The target is a DUF359 domain-containing protein from Archaea.

Target sequence: MVSFYHSTVQKGVILVGEELQKRKRVKKVLTGNGHPLSITDYNSKLVVNYQPDVYFKLRNNKKMIFEILDSEEQKQDIIIADVIRSFLVEDVDSLIFIYKGDEEVEMRIIESLVTISMGLVYKGIPQNELPFGKSGVIRITKKQAMSPENVKREILKRRFSNIK

Starting binder: EPLRLERYEDDDGSRMVWVTINPESFSPNKSGFPHFDPNDPQVRADYRQDMEEAQRIIREFREEDR

Here is the predicted structure of the unmutated complex.
Amino acid sequence: MVSFYHSTVQKGVILVGEELQKRKRVKKVLTGNGHPLSITDYNSKLVVNYQPDVYFKLRNNKKMIFEILDSEEQKQDIIIADVIRSFLVEDVDSLIFIYKGDEEVEMRIIESLVTISMGLVYKGIPQNELPFGKSGVIRITKKQAMSPENVKREILKRRFSNIK
Amino acid sequence: EPLRLERYEDDDGSRMVWVTINPESFSPNKSGFPHFDPNDPQVRADYRQDMEEAQRIIREFREEDR
């Protein structure tokens, strides 16, 4: 099920996290498979496990979540699901999408973030209960994803290390 | 503004975009009327206007790539 691209990018993101941990910017580097995040409804009656590809626990204990899109043509409903699940996690700093497709995938990610955020506001969700408002969109091509070390280098070039 | 897009792109075409959503800029939060009624023409007009503003920002961001 997991493609070479997806596995290699995931390992590269883990290496980024480990580098930022050495730099004291990140406390922990975790995978959703080993350490799923819990999503609980308002009354805490339903707990759903969310398994992002990788997440970092930052110095302030907020989470930076990474989702890897491994299709050239990424369907918007998959992006929407990732956005919604991330919005429901407690103490999220940011959501980072990594994709390999063209500019249209980037635009679908941006449009999904706007549409979901606006929909929540129009449904009357108080603004102080809205989740994080910051997301990253990173393009990593198949050529760049030939090794985890190359993925790490490409991500770090993008001023990603400015994590506060 | 409802949306801020910040681009980083190096010489080999690698790129990152930071997307910041500001829900305080959406009409229900600005007006203090967070009631949603999909049959209210004013609510539908406000939604259309907010979406058009966000789409304008996205479109201008795409034009900067060219």

All structures and binding outcomes here come from computation, not measurement.

## Mutant 1

With F26->Q/Y47->R, predicted binding deteriorates. Binder F26, in a loop, and Y47, in helix 2, pack on target M118, with F26 also touching V121 and Y47 touching Y122. The mutant cannot be placed reliably, but polar replacements probably suit this hydrophobic patch poorly.

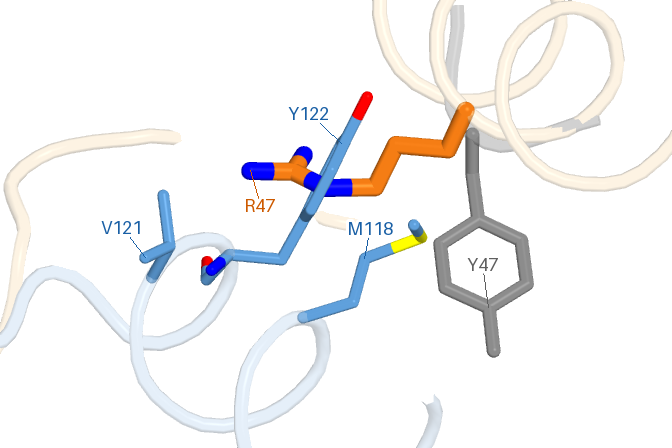
Y47->R on the earlier pose near target M118, V121 and Y122, with the old side chain gray, the new one orange and target residues blue. Each close-up shows one of several predicted models, with close polar atoms joined by dashes; the text goes by what most predictions agree on, which may be fewer bonds.

## Mutant 2

Should S14->I be adopted, the target is expected to be held more weakly. The serine, on binder strand 2, hydrogen-bonds to target Q144, E154 and R158. Isoleucine only packs against them, so losing the hydroxyl in this polar site is the likely cost.

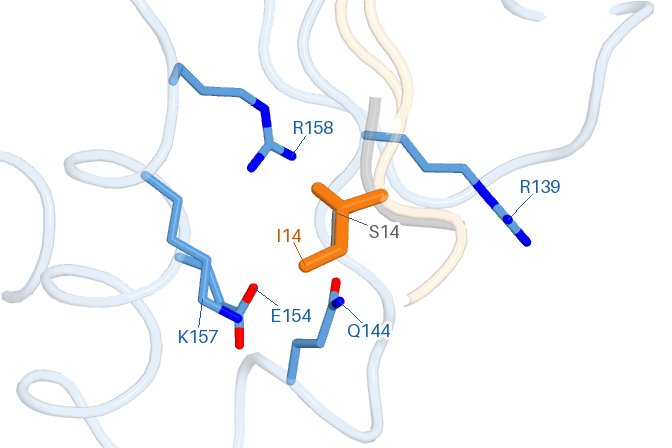
S14->I beside target Q144, E154 and R158.

## Mutant 3

V17->S/W18->Q takes predicted binding below the baseline. Binder position 17 keeps its backbone pairing with target V137 but trades packing on I110 for a hydrogen bond to E106. Position 18 leaves target I96 and K134 through G136 for F160 and S161. The new polar contacts apparently don't repay the lost packing.

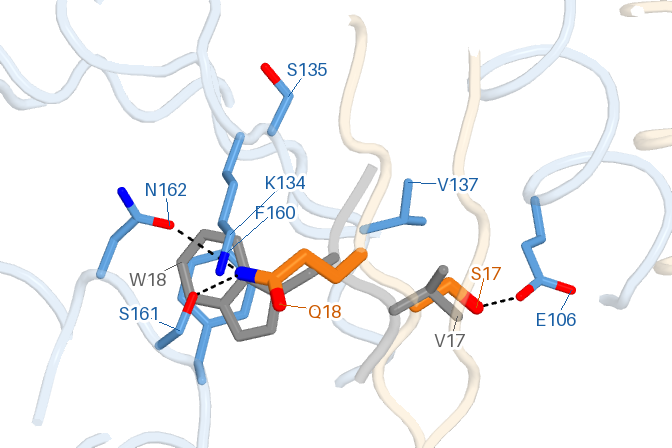
V17->S/W18->Q with target E106, V137, F160 and S161.

## Mutant 4

With V17->K/D46->S, the modelled association deteriorates sharply. No dependable pose emerges. Lysine puts a long, charged chain where binder V17 meets target I110, which seems the likelier problem, since binder D46 hydrogen-bonds to target Y122 through a backbone interaction. Neither edit is tested alone, though.

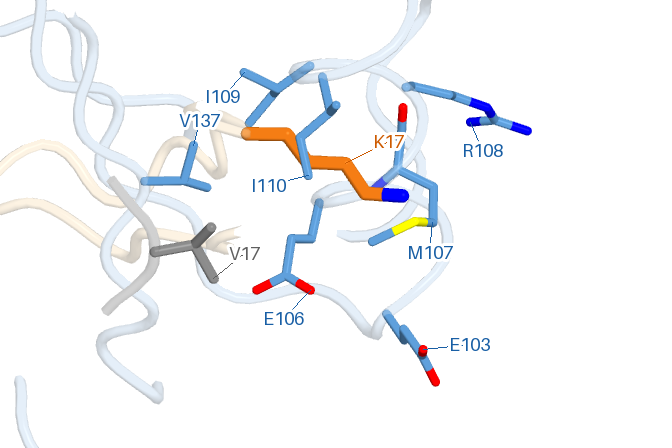
V17->K on the earlier pose, near target E106, I110 and V137.

## Mutant 5

Should P28->S/R62->F be adopted, the target is predicted to be held about as tightly. Binder S28 touches target Y122 as the proline did. In helix 2, F62 gives up salt bridges to target E103 and E104, keeps M107 and adds packing on E106 and I110, possibly an even trade. The baseline stays.

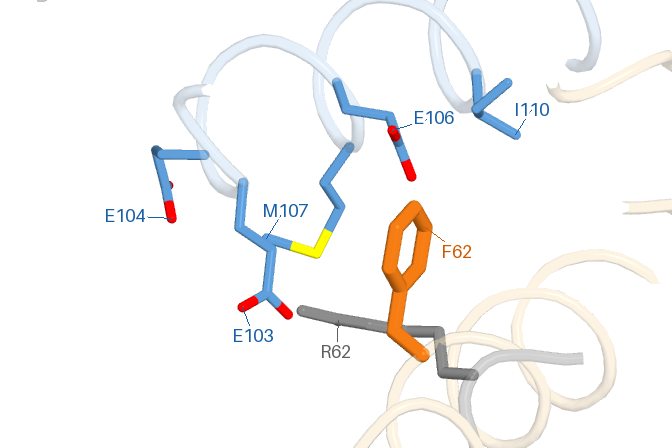
R62->F with target E103, E104, M107 and I110.

## Mutant 6

W18->H lowers computed binding relative to the baseline. The binder's tryptophan covers target I96, K134, S135 and G136, while the histidine mutant's position is uncertain. Histidine, like glutamine earlier, is smaller and more polar, which suggests this site needs a broad hydrophobic face.

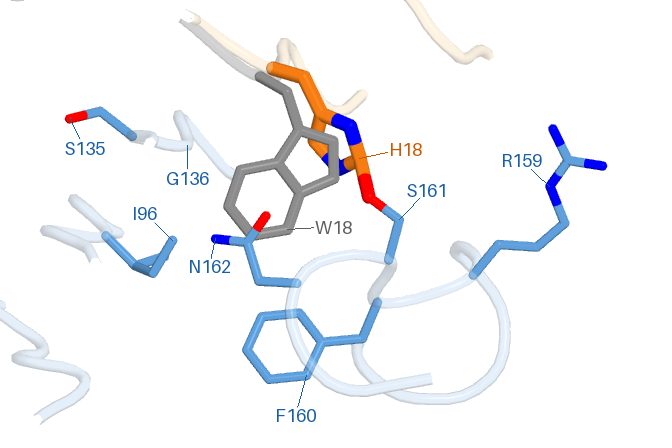
W18->H near target I96, S135 and G136.

## Mutant 7

With A54->M, the predicted association improves. The alanine, on binder helix 2, only grazes target V114, whereas methionine packs on both V114 and M118. Its longer, flexible side chain probably fills spare room against the target helix. This becomes the baseline.

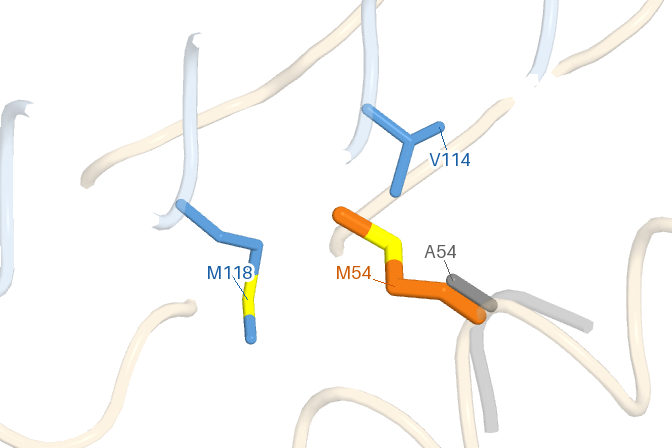
A54->M with target V114 and M118.

## Mutant 8

Should E24->M/M54->K be adopted, the modelled hold weakens. Binder loop position 24 goes from brushing target Q127 to no lasting contact. Binder K54 still reaches target V114, but both it and binder D50 lose M118. Length alone seems insufficient at 54, although the loop edit may contribute.

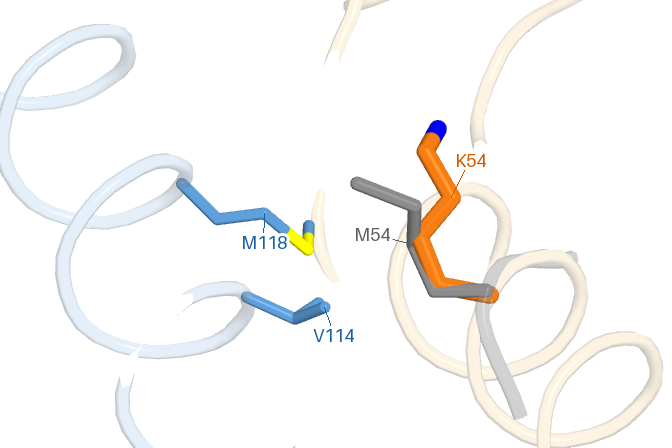
M54->K with target V114 and M118.

## Mutant 9

D10->K/D46->F lifts predicted binding above the baseline. Binder F46 retains the backbone hydrogen bond to target Y122 and adds packing on it. Binder K10 replaces a salt bridge to target K157 with a like-charge approach. The added packing plausibly outweighs that, but the effects aren't separated. Both edits are carried forward.

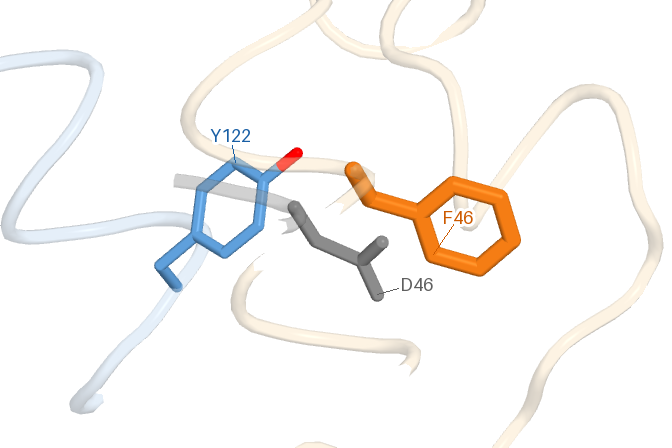
D46->F beside target Y122.

## Mutant 10

With R15->Q/M16->R, the computed association is much weaker. In the baseline, binder R15 lies against target E106 and pairs backbones with R139, while binder M16 packs on target I138 and R158. The mutant's binding mode is unresolved. Removing a positive charge near E106 and adding one near R158 could both hurt.

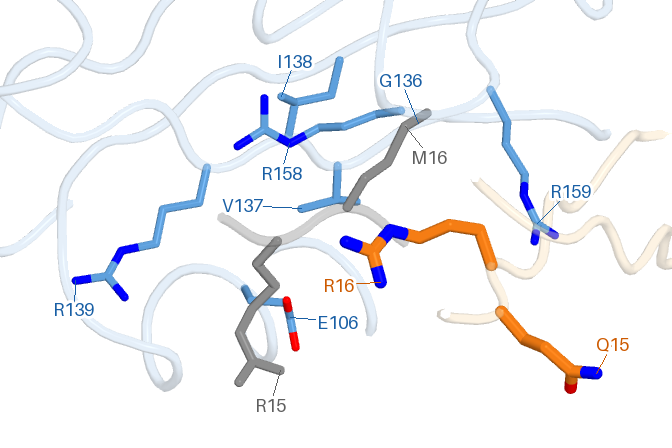
R15->Q/M16->R on the earlier pose, near target E106, I138, R139 and R158.

## Mutant 11

Should F36->I be adopted, the predicted grip is about equal. This binder loop residue keeps target Y122 and loses V121, so a smaller hydrophobic side chain appears adequate. The baseline keeps F36.

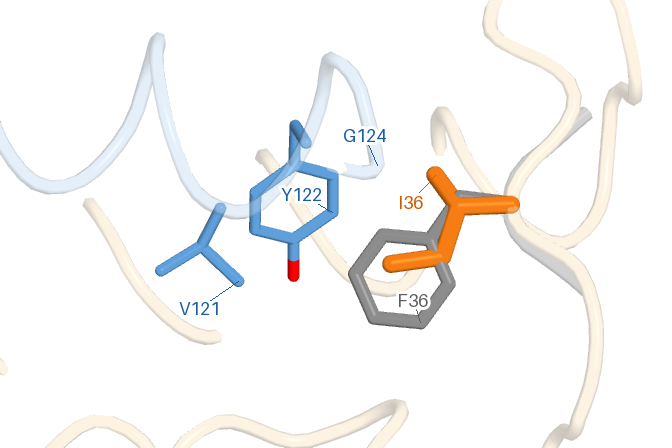
F36->I with target V121 and Y122.

## Mutant 12

L5->D/D12->S sends predicted binding far below the baseline. There is no trustworthy pose to inspect. Binder L5, on strand 1, packs on target I110, where a carboxylate would probably be costly. Binder D12 sits near the like-charged target E154, so its replacement is a less obvious cause.

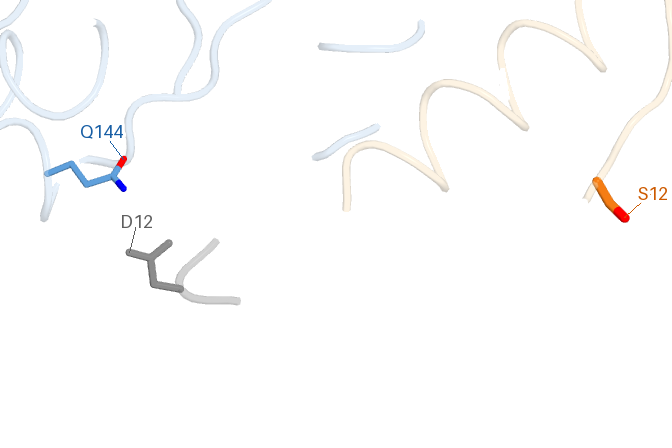
D12->S on the earlier pose, near target Q144.

## Mutant 13

With V19->W/T20->S, the modelled association falls off steeply. Binder V19 packs on target L113 and pairs backbones with S135, while binder T20 hardly meets target G133. The mutant's placement is unclear, but tryptophan may be too bulky to let the strands pair.

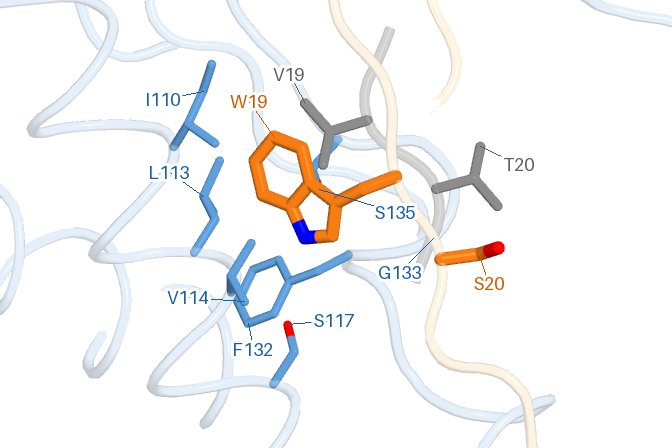
V19->W/T20->S near target L113, G133 and S135.

## Mutant 14

Should L5->M/V17->R be adopted, the target is expected to be held far more weakly. Baseline L5 touches target I110, and baseline V17 touches target E106 while pairing with V137. No convincing complex results. Methionine is a mild substitution, so I suspect the arginine, like lysine earlier, is too long and charged for position 17.

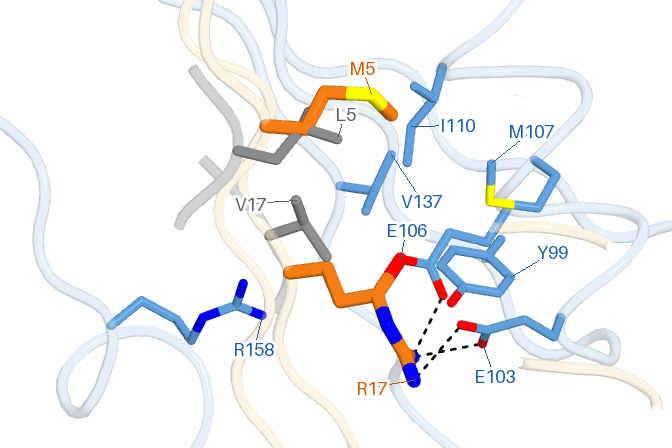
L5->M/V17->R near target E106, I110 and V137.

## Mutant 15

P23->R/F33->P brings computed binding down from the baseline. Binder R23 keeps the proline's contacts with target V121 and L130 but loses E129, and binder I21 loses L130. Binder position 33 has no persistent contact either way. Moving prolines may reshape the loops, but the contacts don't settle the cause.

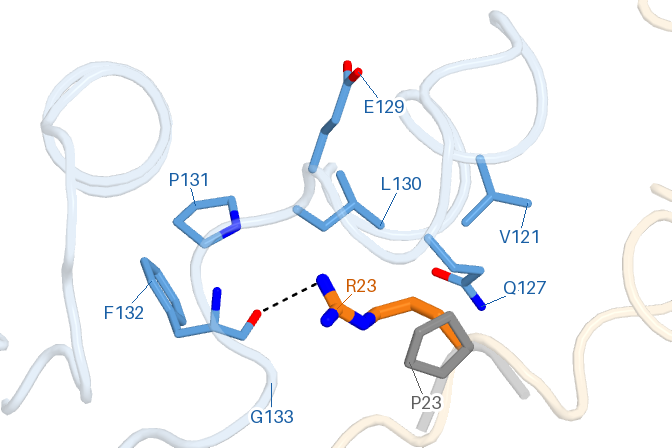
P23->R with target V121, E129 and L130.

## Mutant 16

With E6->D/F36->W, predicted binding strengthens. Binder W36 keeps target V121 and Y122, extends onto Q127 and N128, and makes a backbone hydrogen bond with Q127. Binder position 6 stays off the target, so the larger ring is the likelier contributor, though it isn't tested alone. Both edits join the baseline.

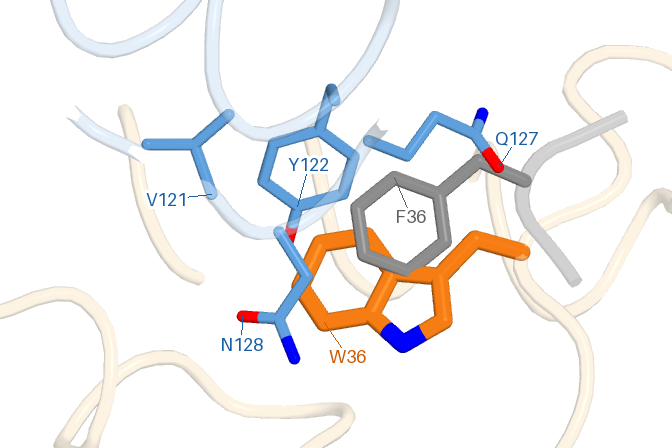
F36->W with target V121, Y122, Q127 and N128.

## Mutant 17

Should M16->T be adopted, the modelled hold is roughly unchanged. The binder's threonine loses packing on target I138 but still touches R158 and now hydrogen-bonds to it, which may compensate. M16 stays in the baseline.

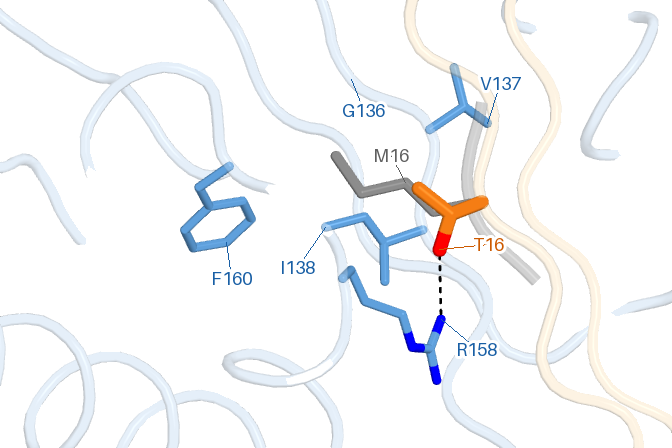
M16->T with target I138 and R158.

## Mutant 18

Y8->F/R15->I leaves predicted binding below the baseline. Binder F8 packs on target R159 as tyrosine did. Binder I15 keeps backbone pairing with target R139 but loses the packing and salt bridge with E106. Binder R7 picks up a bridge to E106, while binder V19 and W36 lose target L113 and Q127, respectively. Losing R15 is a plausible cause, though not an isolated one.

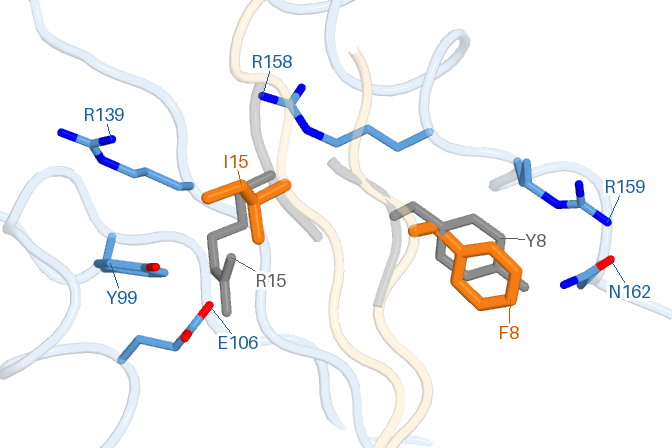
Y8->F/R15->I with target E106, R139 and R159.

## What the target wants

The best design is mutant 16, carrying E6->D/D10->K/F36->W/D46->F/A54->M. It is predicted to bind far better than the start, with a confidently modelled interface.

Final binder: EPLRLDRYEKDDGSRMVWVTINPESFSPNKSGFPHWDPNDPQVRAFYRQDMEEMQRIIREFREEDR

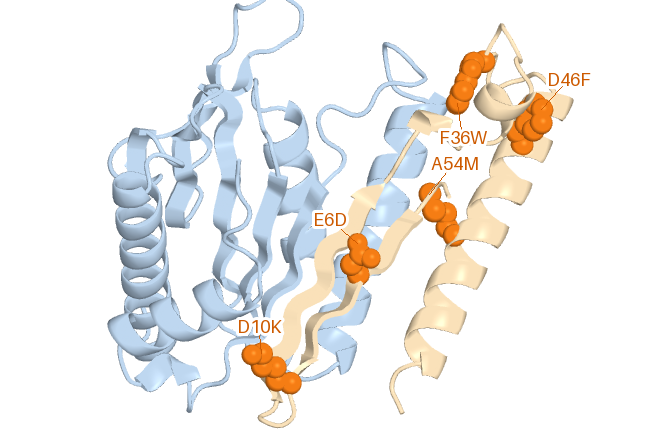
The final complex, with the target pale blue, the binder pale orange and side chains that differ from the start as orange spheres.

The predictions favor preserving binder strand 2, whose residues 15, 17, 19 and 21 pair backbones with target R139, V137, S135 and G133. It appears to need a hydrogen-bonding serine at 14, arginine at 15 near target E106, compact hydrophobic residues at 17 and 19, and tryptophan at 18. Position 16 accepts methionine or threonine.

They also favor generous hydrophobic coverage of target V114, M118, V121 and Y122. That means methionine at binder 54 and aromatics at 26, 46 and 47, with tryptophan at 36 reaching the adjoining target loop. Binder 28 and 62 look more tolerant.

Avoid shrinking binder W18 to a polar residue or making S14 hydrophobic. Evidence from paired edits also argues against charges at binder 5, 17, 47 and 54, arginine at 16, and extra bulk at 19.